The starting design is a 93-residue helical minibinder that sits against a YgiT-type zinc finger domain-containing protein from Bacillota, mainly through its first and third helices.

Target sequence: MKCMKCHNTLHSETGEFSMAINGKSIKVINAPVLHCKNCNSVIISDEVKEKAKEFSKVYLYPDNTLDYAECEAGTIMSVMNLLL

Starting design: NELEKARRQIKKAKVLGFLDLFIEISSNIFERFSKAGNTEIASFAASELSGYISLKSALEKIEDPSEETLKSVFKSVSDLRNSFYEKKKAAKQ

Structure prediction before any mutation:
């Protein structure tokens, strides 16, 4: 995938971002982000944003932080449990 | 047979990987909320962390765990996660 600003290749990394949910700002940590090393732009896919929104309904901590990797691991565990 | 043993070893490695991940996450929760003075959330994280460490140690000692053992450990990990979130939810009342 290419950066829209400079057309350099975006790199998949683990990072963090903030988003607004019902007028509250939440911080999403340990999330998959796309990083343009040339622009230092960080791009969050719509899929990650939608999943974070759903996760925040249940897994939000009192400091308004959501650990995306934690939530994703829980989802994968549920699928693995059915396969086991 | 050797194929089924190999498949069980792959499953063992995956379960240990989840345990390692949740040990790291629970440790970070413990440290973060201890520092913030939320001793209630920190204590729930410490309890969960202890459970993951015990399960990891137990599973590592079993060279060739049966499918039922792998399922049991996996369910125990899931139960620890659910218990943490139920405690967190109840504490906010």
């Amino acid at each position: 995938m290419k950066c829209m600003k400079c057309h350099n290749t975006l790199h998949s990394e683990t990072g963090e971002f903030s988003m607004a949910i019902n007028g509250k700002s939440i911080k999403v940590i340990n999330a998959p982000v796309l990083h343009c090393k040339n622009c230092n732009s960080v791009i969050i896919s719509d899929e990650v944003k939608e999943k974070a929104k759903e996760f925040s309904k249940v897994y939000l901590y009192p400091d308004n932080t959501l650990d995306y990797a934690e939530c994703e691991a829980g989802t994968i565990m549920s699928v693995m449990n059915l396969l086991l | 047979n050797e194929l089924e043993k190999a498949r069980r070893q792959i499953k063992k490695a995956k379960v240990l990987g989840f345990l390692d991940l949740f040990i790291e996450i629970s440790s970070n929760i413990f440290e973060r909320f201890s520092k913030a003075g939320n001793t209630e959330i920190a204590s729930f994280a410490a309890s969960e962390l202890s459970g993951y460490i015990s399960l990891k140690s137990a599973l590592e000692k079993i060279e060739d765990p049966s499918e039922e053992t792998l399922k049991s450990v996996f369910k125990s990990v899931s139960d620890l996660r659910n218990s943490f979130y139920e405690k967190k939810k109840a504490a906010k009342q």

The binder's Phe18, Phe22 and Phe74 lie along a target helix around Met77, while its Phe33, Phe84 and Lys88 meet a target loop at Tyr61. Binder Arg32 pairs with target Asp63, and binder Tyr85 hydrogen-bonds to target Glu70. All structures here are computed, so every effect on binding is a prediction rather than a measurement. Each candidate is made from the template, the best design so far.

## Candidate 1: R81N and K92Q

Predicted affinity with R81N and K92Q shows no real departure from the template. In helix 3, Arg81 only grazes the target and Lys92 rests on target Pro62. Neither replacement holds a steady contact, suggesting that these side chains contribute little here. The template stands.

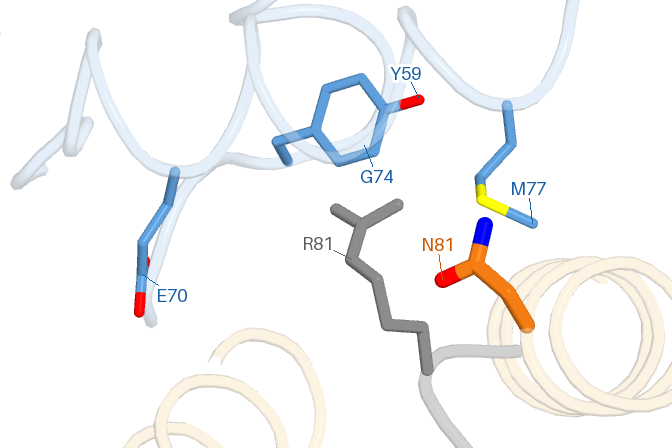
R81N near target Tyr59, Glu70, Gly74 and Met77, with the old side chain gray, the new one orange and target residues blue. Dashes in these pictures mark polar contacts in a single prediction; some don't hold up in repeat predictions, and the text doesn't count them.

## Candidate 2: F18I

Modelled binding after F18I is far better than that of the template. Phe18, in helix 1, touches target Ala73, Ile76 and Met77, whereas isoleucine meets Met80 instead. The smaller, branched side chain probably fits more easily against the target helix. This candidate becomes the template.

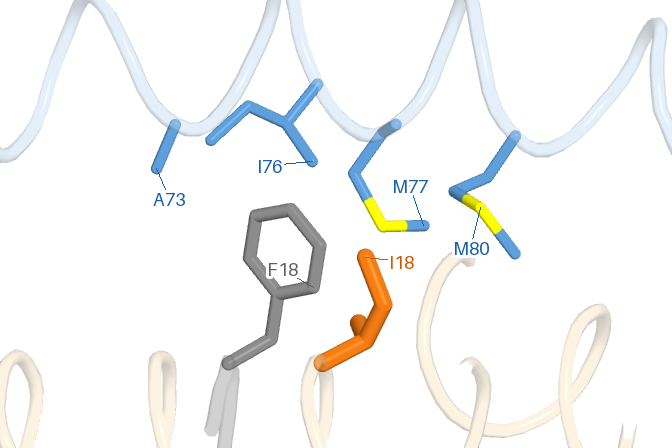
F18I beside target Ala73, Ile76, Met77 and Met80.

## Candidate 3: L21V and K88W

The computed outcome for L21V and K88W, relative to the template, is a large loss. Leu21 merely brushes the target helix, but Lys88 hydrogen-bonds to the backbone of target Tyr59 and Leu60. Bulky tryptophan may be unable to do likewise, though no reliable pose emerges to show which substitution is responsible.

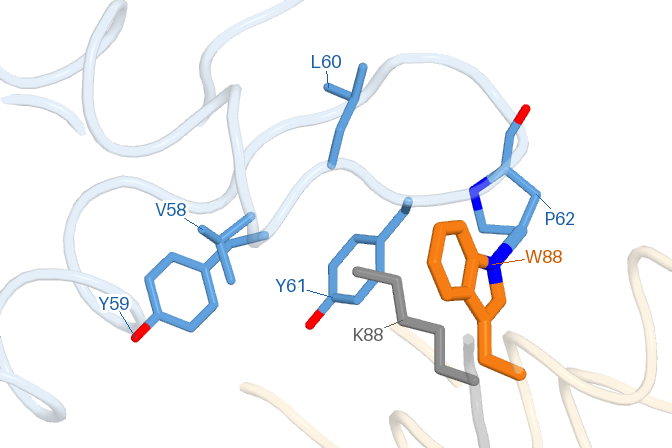
K88W beside target residues Val58 through Pro62.

## Candidate 4: F74V and Y85Q

Swapping in F74V and Y85Q is expected to leave an about equally good binder. Valine keeps target Asn81 and Leu84 but no longer reaches Met77 or Met80. Glutamine preserves tyrosine's contact with target Tyr59 and hydrogen bond to Glu70. A new salt bridge from binder Arg81 to Glu70 may offset the lost packing. Neither substitution is kept.

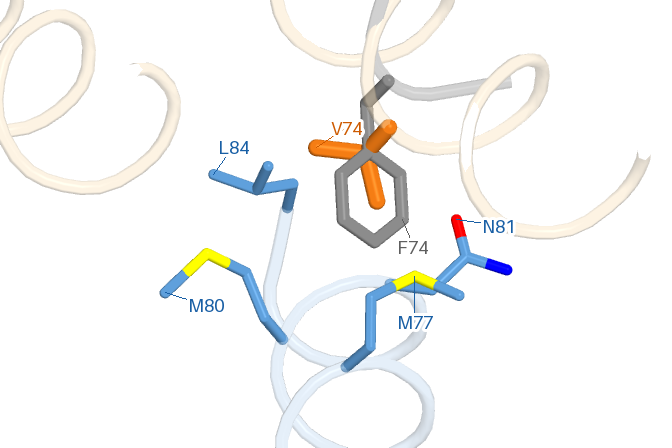
F74V with target Met77, Met80, Asn81 and Leu84.

## Candidate 5: I18F and F84Y

If you make I18F and F84Y, predicted binding falls sharply. The restored Phe18 lies against target Ile76, Met77 and Met80, while Tyr84 retains phenylalanine's contact with target Tyr61. Given candidate 2, the reversal at position 18 is the likelier cause.

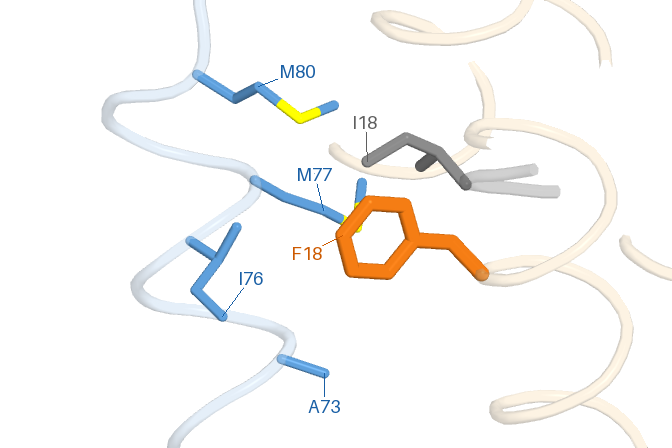
I18F beside target Ala73, Ile76, Met77 and Met80.

## Candidate 6: I29H and K88R

Predicted affinity with I29H and K88R declines from that of the template. Histidine replaces the binder's loosely engaged Ile29 and hydrogen-bonds to target Asp67. Arg88 still touches target Tyr61 but lacks lysine's bonds to the loop backbone. Its broader charged tip may fit poorly there, although the two effects cannot be separated.

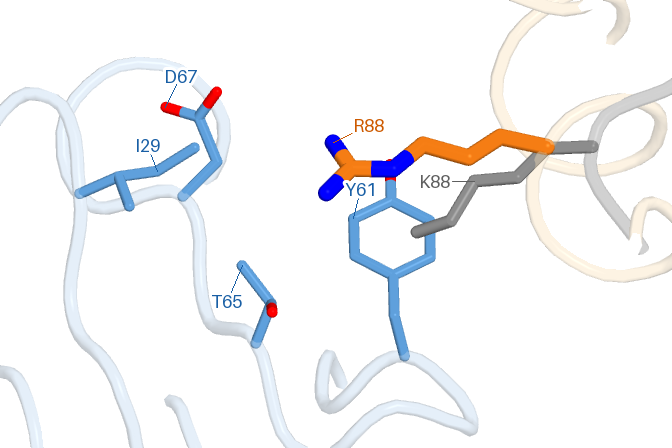
K88R, with the old binder laid onto the new pose, and target Ile29, Tyr61, Thr65 and Asp67.

## Candidate 7: I29K and K92M

Modelled binding after I29K and K92M is better than that of the template. Lys29 reaches from helix 1 to form a salt bridge with target Glu70, which isoleucine hardly touches. Met92 settles on target Pro62, where this template's lysine has no lasting contact. Charge pairing and nonpolar packing may both help, and both substitutions are carried forward.

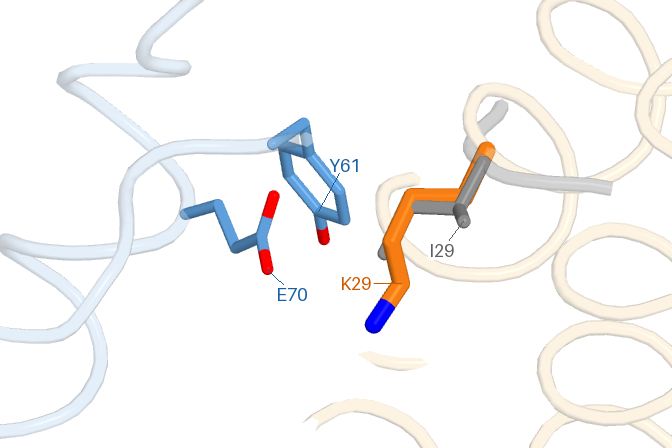
I29K with target Tyr61 and Glu70.

## Candidate 8: R32K

The computed outcome for R32K, against the new template, is a large loss. Arg32, in helix 1, lies against the target's Ile29, pairs with its Asp63 and hydrogen-bonds to its Thr65. Lysine sustains none of this. Since the charge is unchanged, arginine's reach and multiple hydrogen-bond donors appear to be what matters.

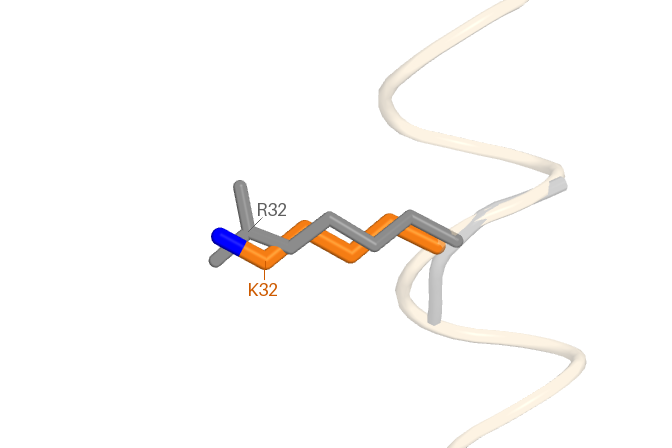
R32K, with the old binder laid onto the new pose and no target residue near enough to draw.

## Candidate 9: K29E and F74M

Swapping in K29E and F74M is expected to leave a far weaker binder. Glu29 gives up the salt bridge to target Glu70 and puts a negative charge near target Asp67. Met74 keeps phenylalanine's partners except target Asn81. Repulsion is the more plausible explanation, though it is not tested alone.

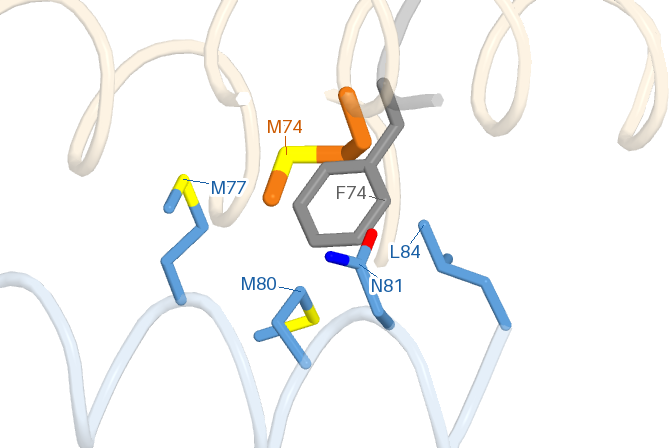
F74M with target Met77, Met80, Asn81 and Leu84.

## Candidate 10: R32N and S78E

If you make R32N and S78E, predicted binding drops steeply. Asparagine is short and neutral, a poor stand-in for arginine at target Asp63, while Glu78 adds charge where serine skims the nonpolar target Met77. Either could hurt, but the binder cannot be placed with confidence.

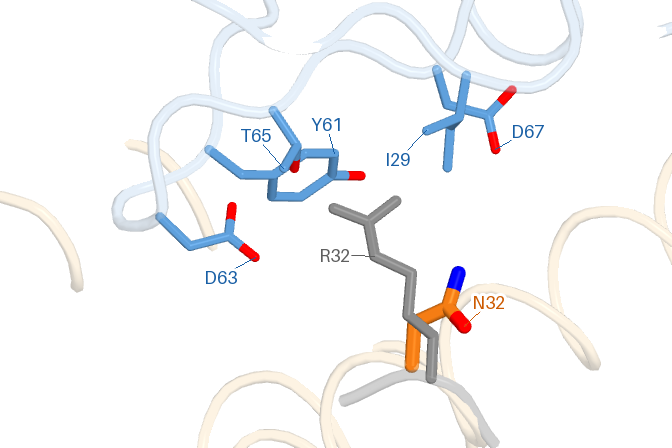
R32N, laid onto the earlier design's pose, with target Ile29, Tyr61, Asp63, Thr65 and Asp67.

## Candidate 11: K14L

Predicted affinity with K14L is essentially that of the template. Lysine and leucine both reach from helix 1 to target Met80, so lysine's hydrocarbon stem probably already supplies similar packing. The template is unchanged.

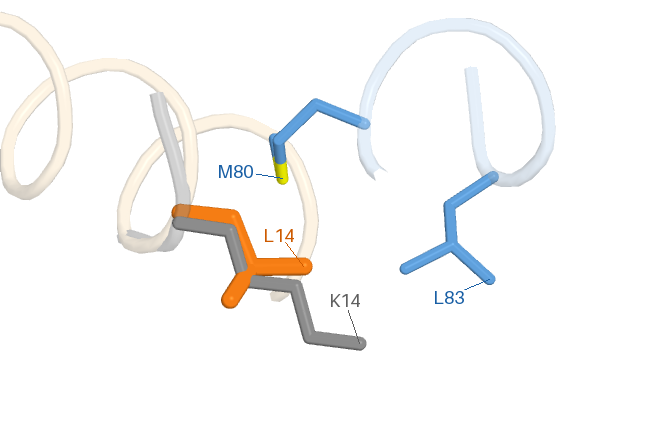
K14L beside target Met80 and Leu83.

## Candidate 12: Y85F and K88M

Modelled binding after Y85F and K88M is worse than that of the template. Both new side chains nestle against the target loop, but Phe85 loses the hydrogen bond to target Glu70, and Met88 the one to the backbone of target Leu60. Nonpolar contact apparently does not make up for removing these polar groups together.

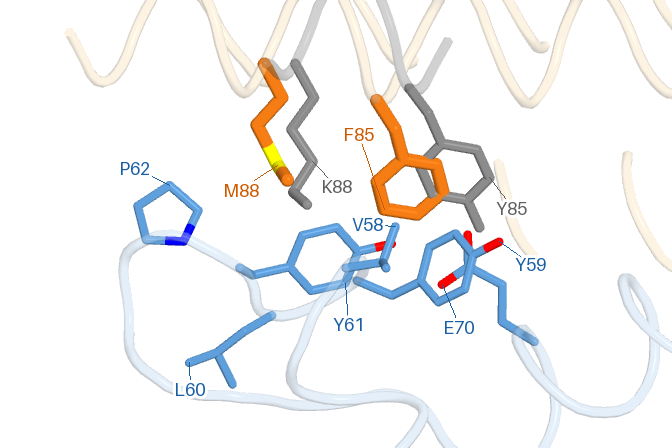
Y85F and K88M with target Val58 through Pro62 and Glu70.

## Candidate 13: Y85R

The computed outcome for Y85R, compared with the template, is a large loss. Locally, arginine looks attractive, forming a salt bridge with target Glu70 and hydrogen bonds to Tyr61 and the Tyr59 backbone. However, binder Ile25 and Lys29 lose their packing against Glu70, and Arg32 loses its bridge to target Asp63. The gains on helix 3 seem to come at the expense of helix 1.

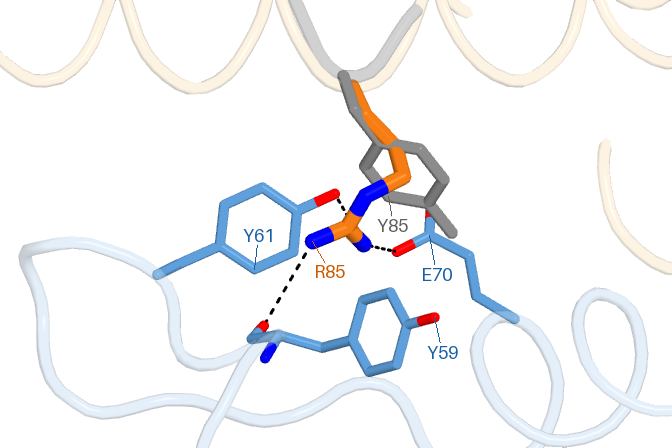
Y85R, with the old binder laid onto the new pose, and target Tyr59, Tyr61 and Glu70.

## Candidate 14: F33I and R81G

Swapping in F33I and R81G is expected to leave a much weaker binder. Ile33 still meets target Tyr61, but Gly81 loses arginine's hydrogen bond to the target Glu70 backbone. Binder Lys29 loses its salt bridge, and Arg32 trades target Asp63 and Thr65 for Asp67 and Glu70. Removing the ring, or loosening helix 3 with glycine, may shift the interface.

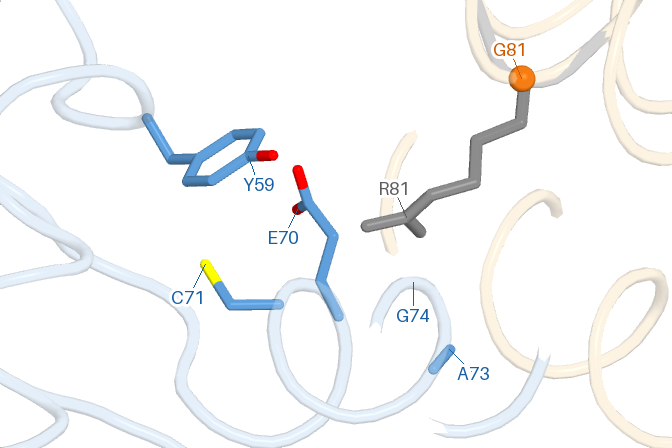
R81G near target Tyr59, Glu70, Cys71, Ala73 and Gly74.

## Candidate 15: F22Y and R32K

If you make F22Y and R32K, predicted binding goes far down. Tyr22 adds a hydroxyl where phenylalanine meets the nonpolar target Ala73 and Met77, but there is no dependable pose in which to judge it. R32K, damaging on its own, could account for the result.

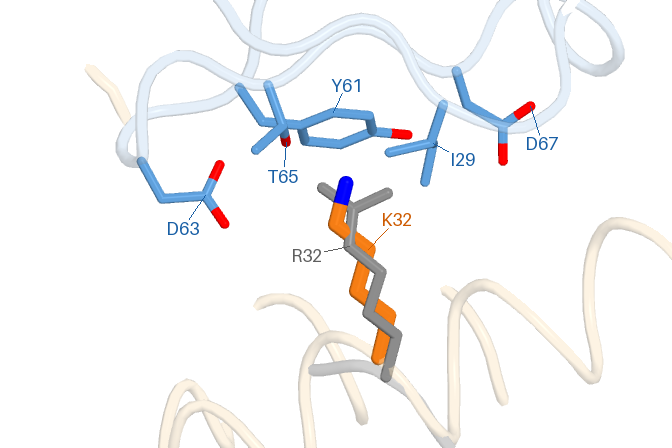
R32K, laid onto the earlier design's pose, with target Ile29, Tyr61, Asp63, Thr65 and Asp67.

## Candidate 16: K14L and F22M

Predicted affinity with K14L and F22M improves on the template. Leu14 keeps the contact with target Met80, while Met22 leaves target Met77 and only grazes Ala73. Because K14L alone makes little difference, F22M probably supplies the gain, by itself or together with Leu14. The contacts do not explain why. Both substitutions are kept.

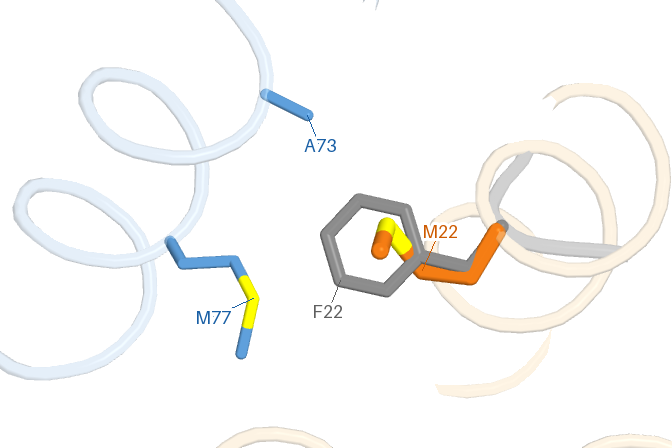
F22M beside target Ala73 and Met77.

## What the target asks of a binder

The best design overall is candidate 16, which carries K14L, F18I, F22M, I29K and K92M. Its interface is modelled with confidence, and it is predicted to bind far better than the starting design.

Final design: NELEKARRQIKKALVLGILDLMIEISSNKFERFSKAGNTEIASFAASELSGYISLKSALEKIEDPSEETLKSVFKSVSDLRNSFYEKKKAAMQ

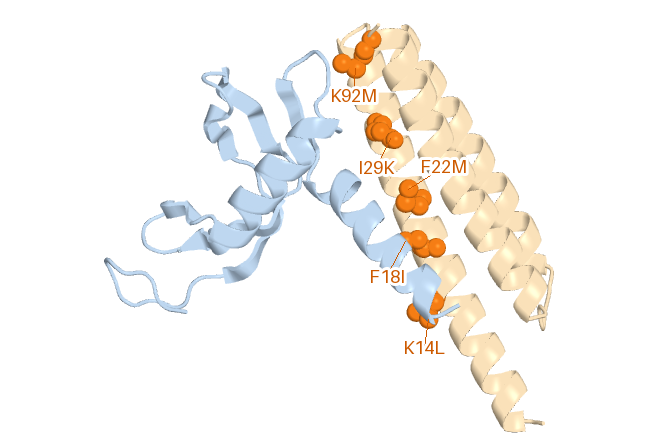
The final complex, with the target pale blue, the binder pale orange and side chains that differ from the start as orange spheres.

Along the target's methionine-rich helix, the predictions favor nonaromatic, hydrophobic side chains on binder helix 1: isoleucine at 18 and, alongside Leu14, methionine at 22. Binder Phe74 covers the end of that target helix, though valine is tolerated together with Y85Q. At the target loop, binder Phe33, Ile41, Phe84 and Met92 supply nonpolar packing around Tyr61 and Pro62.

The clearest polar preference is for arginine at binder position 32, near target Thr65, although its bridge to Asp63 is not seen in the final model. The predictions also favor lysine at 29 and a neutral hydrogen-bond donor at 85, both facing target Glu70, and lysine at 88 for the loop backbone, mostly on the evidence of paired substitutions. They argue against shortening Arg32, placing an acid at 29 or arginine at 85, and combining Ile33 with Gly81. New local contacts seem worth having only when the rest of the interface stays in place.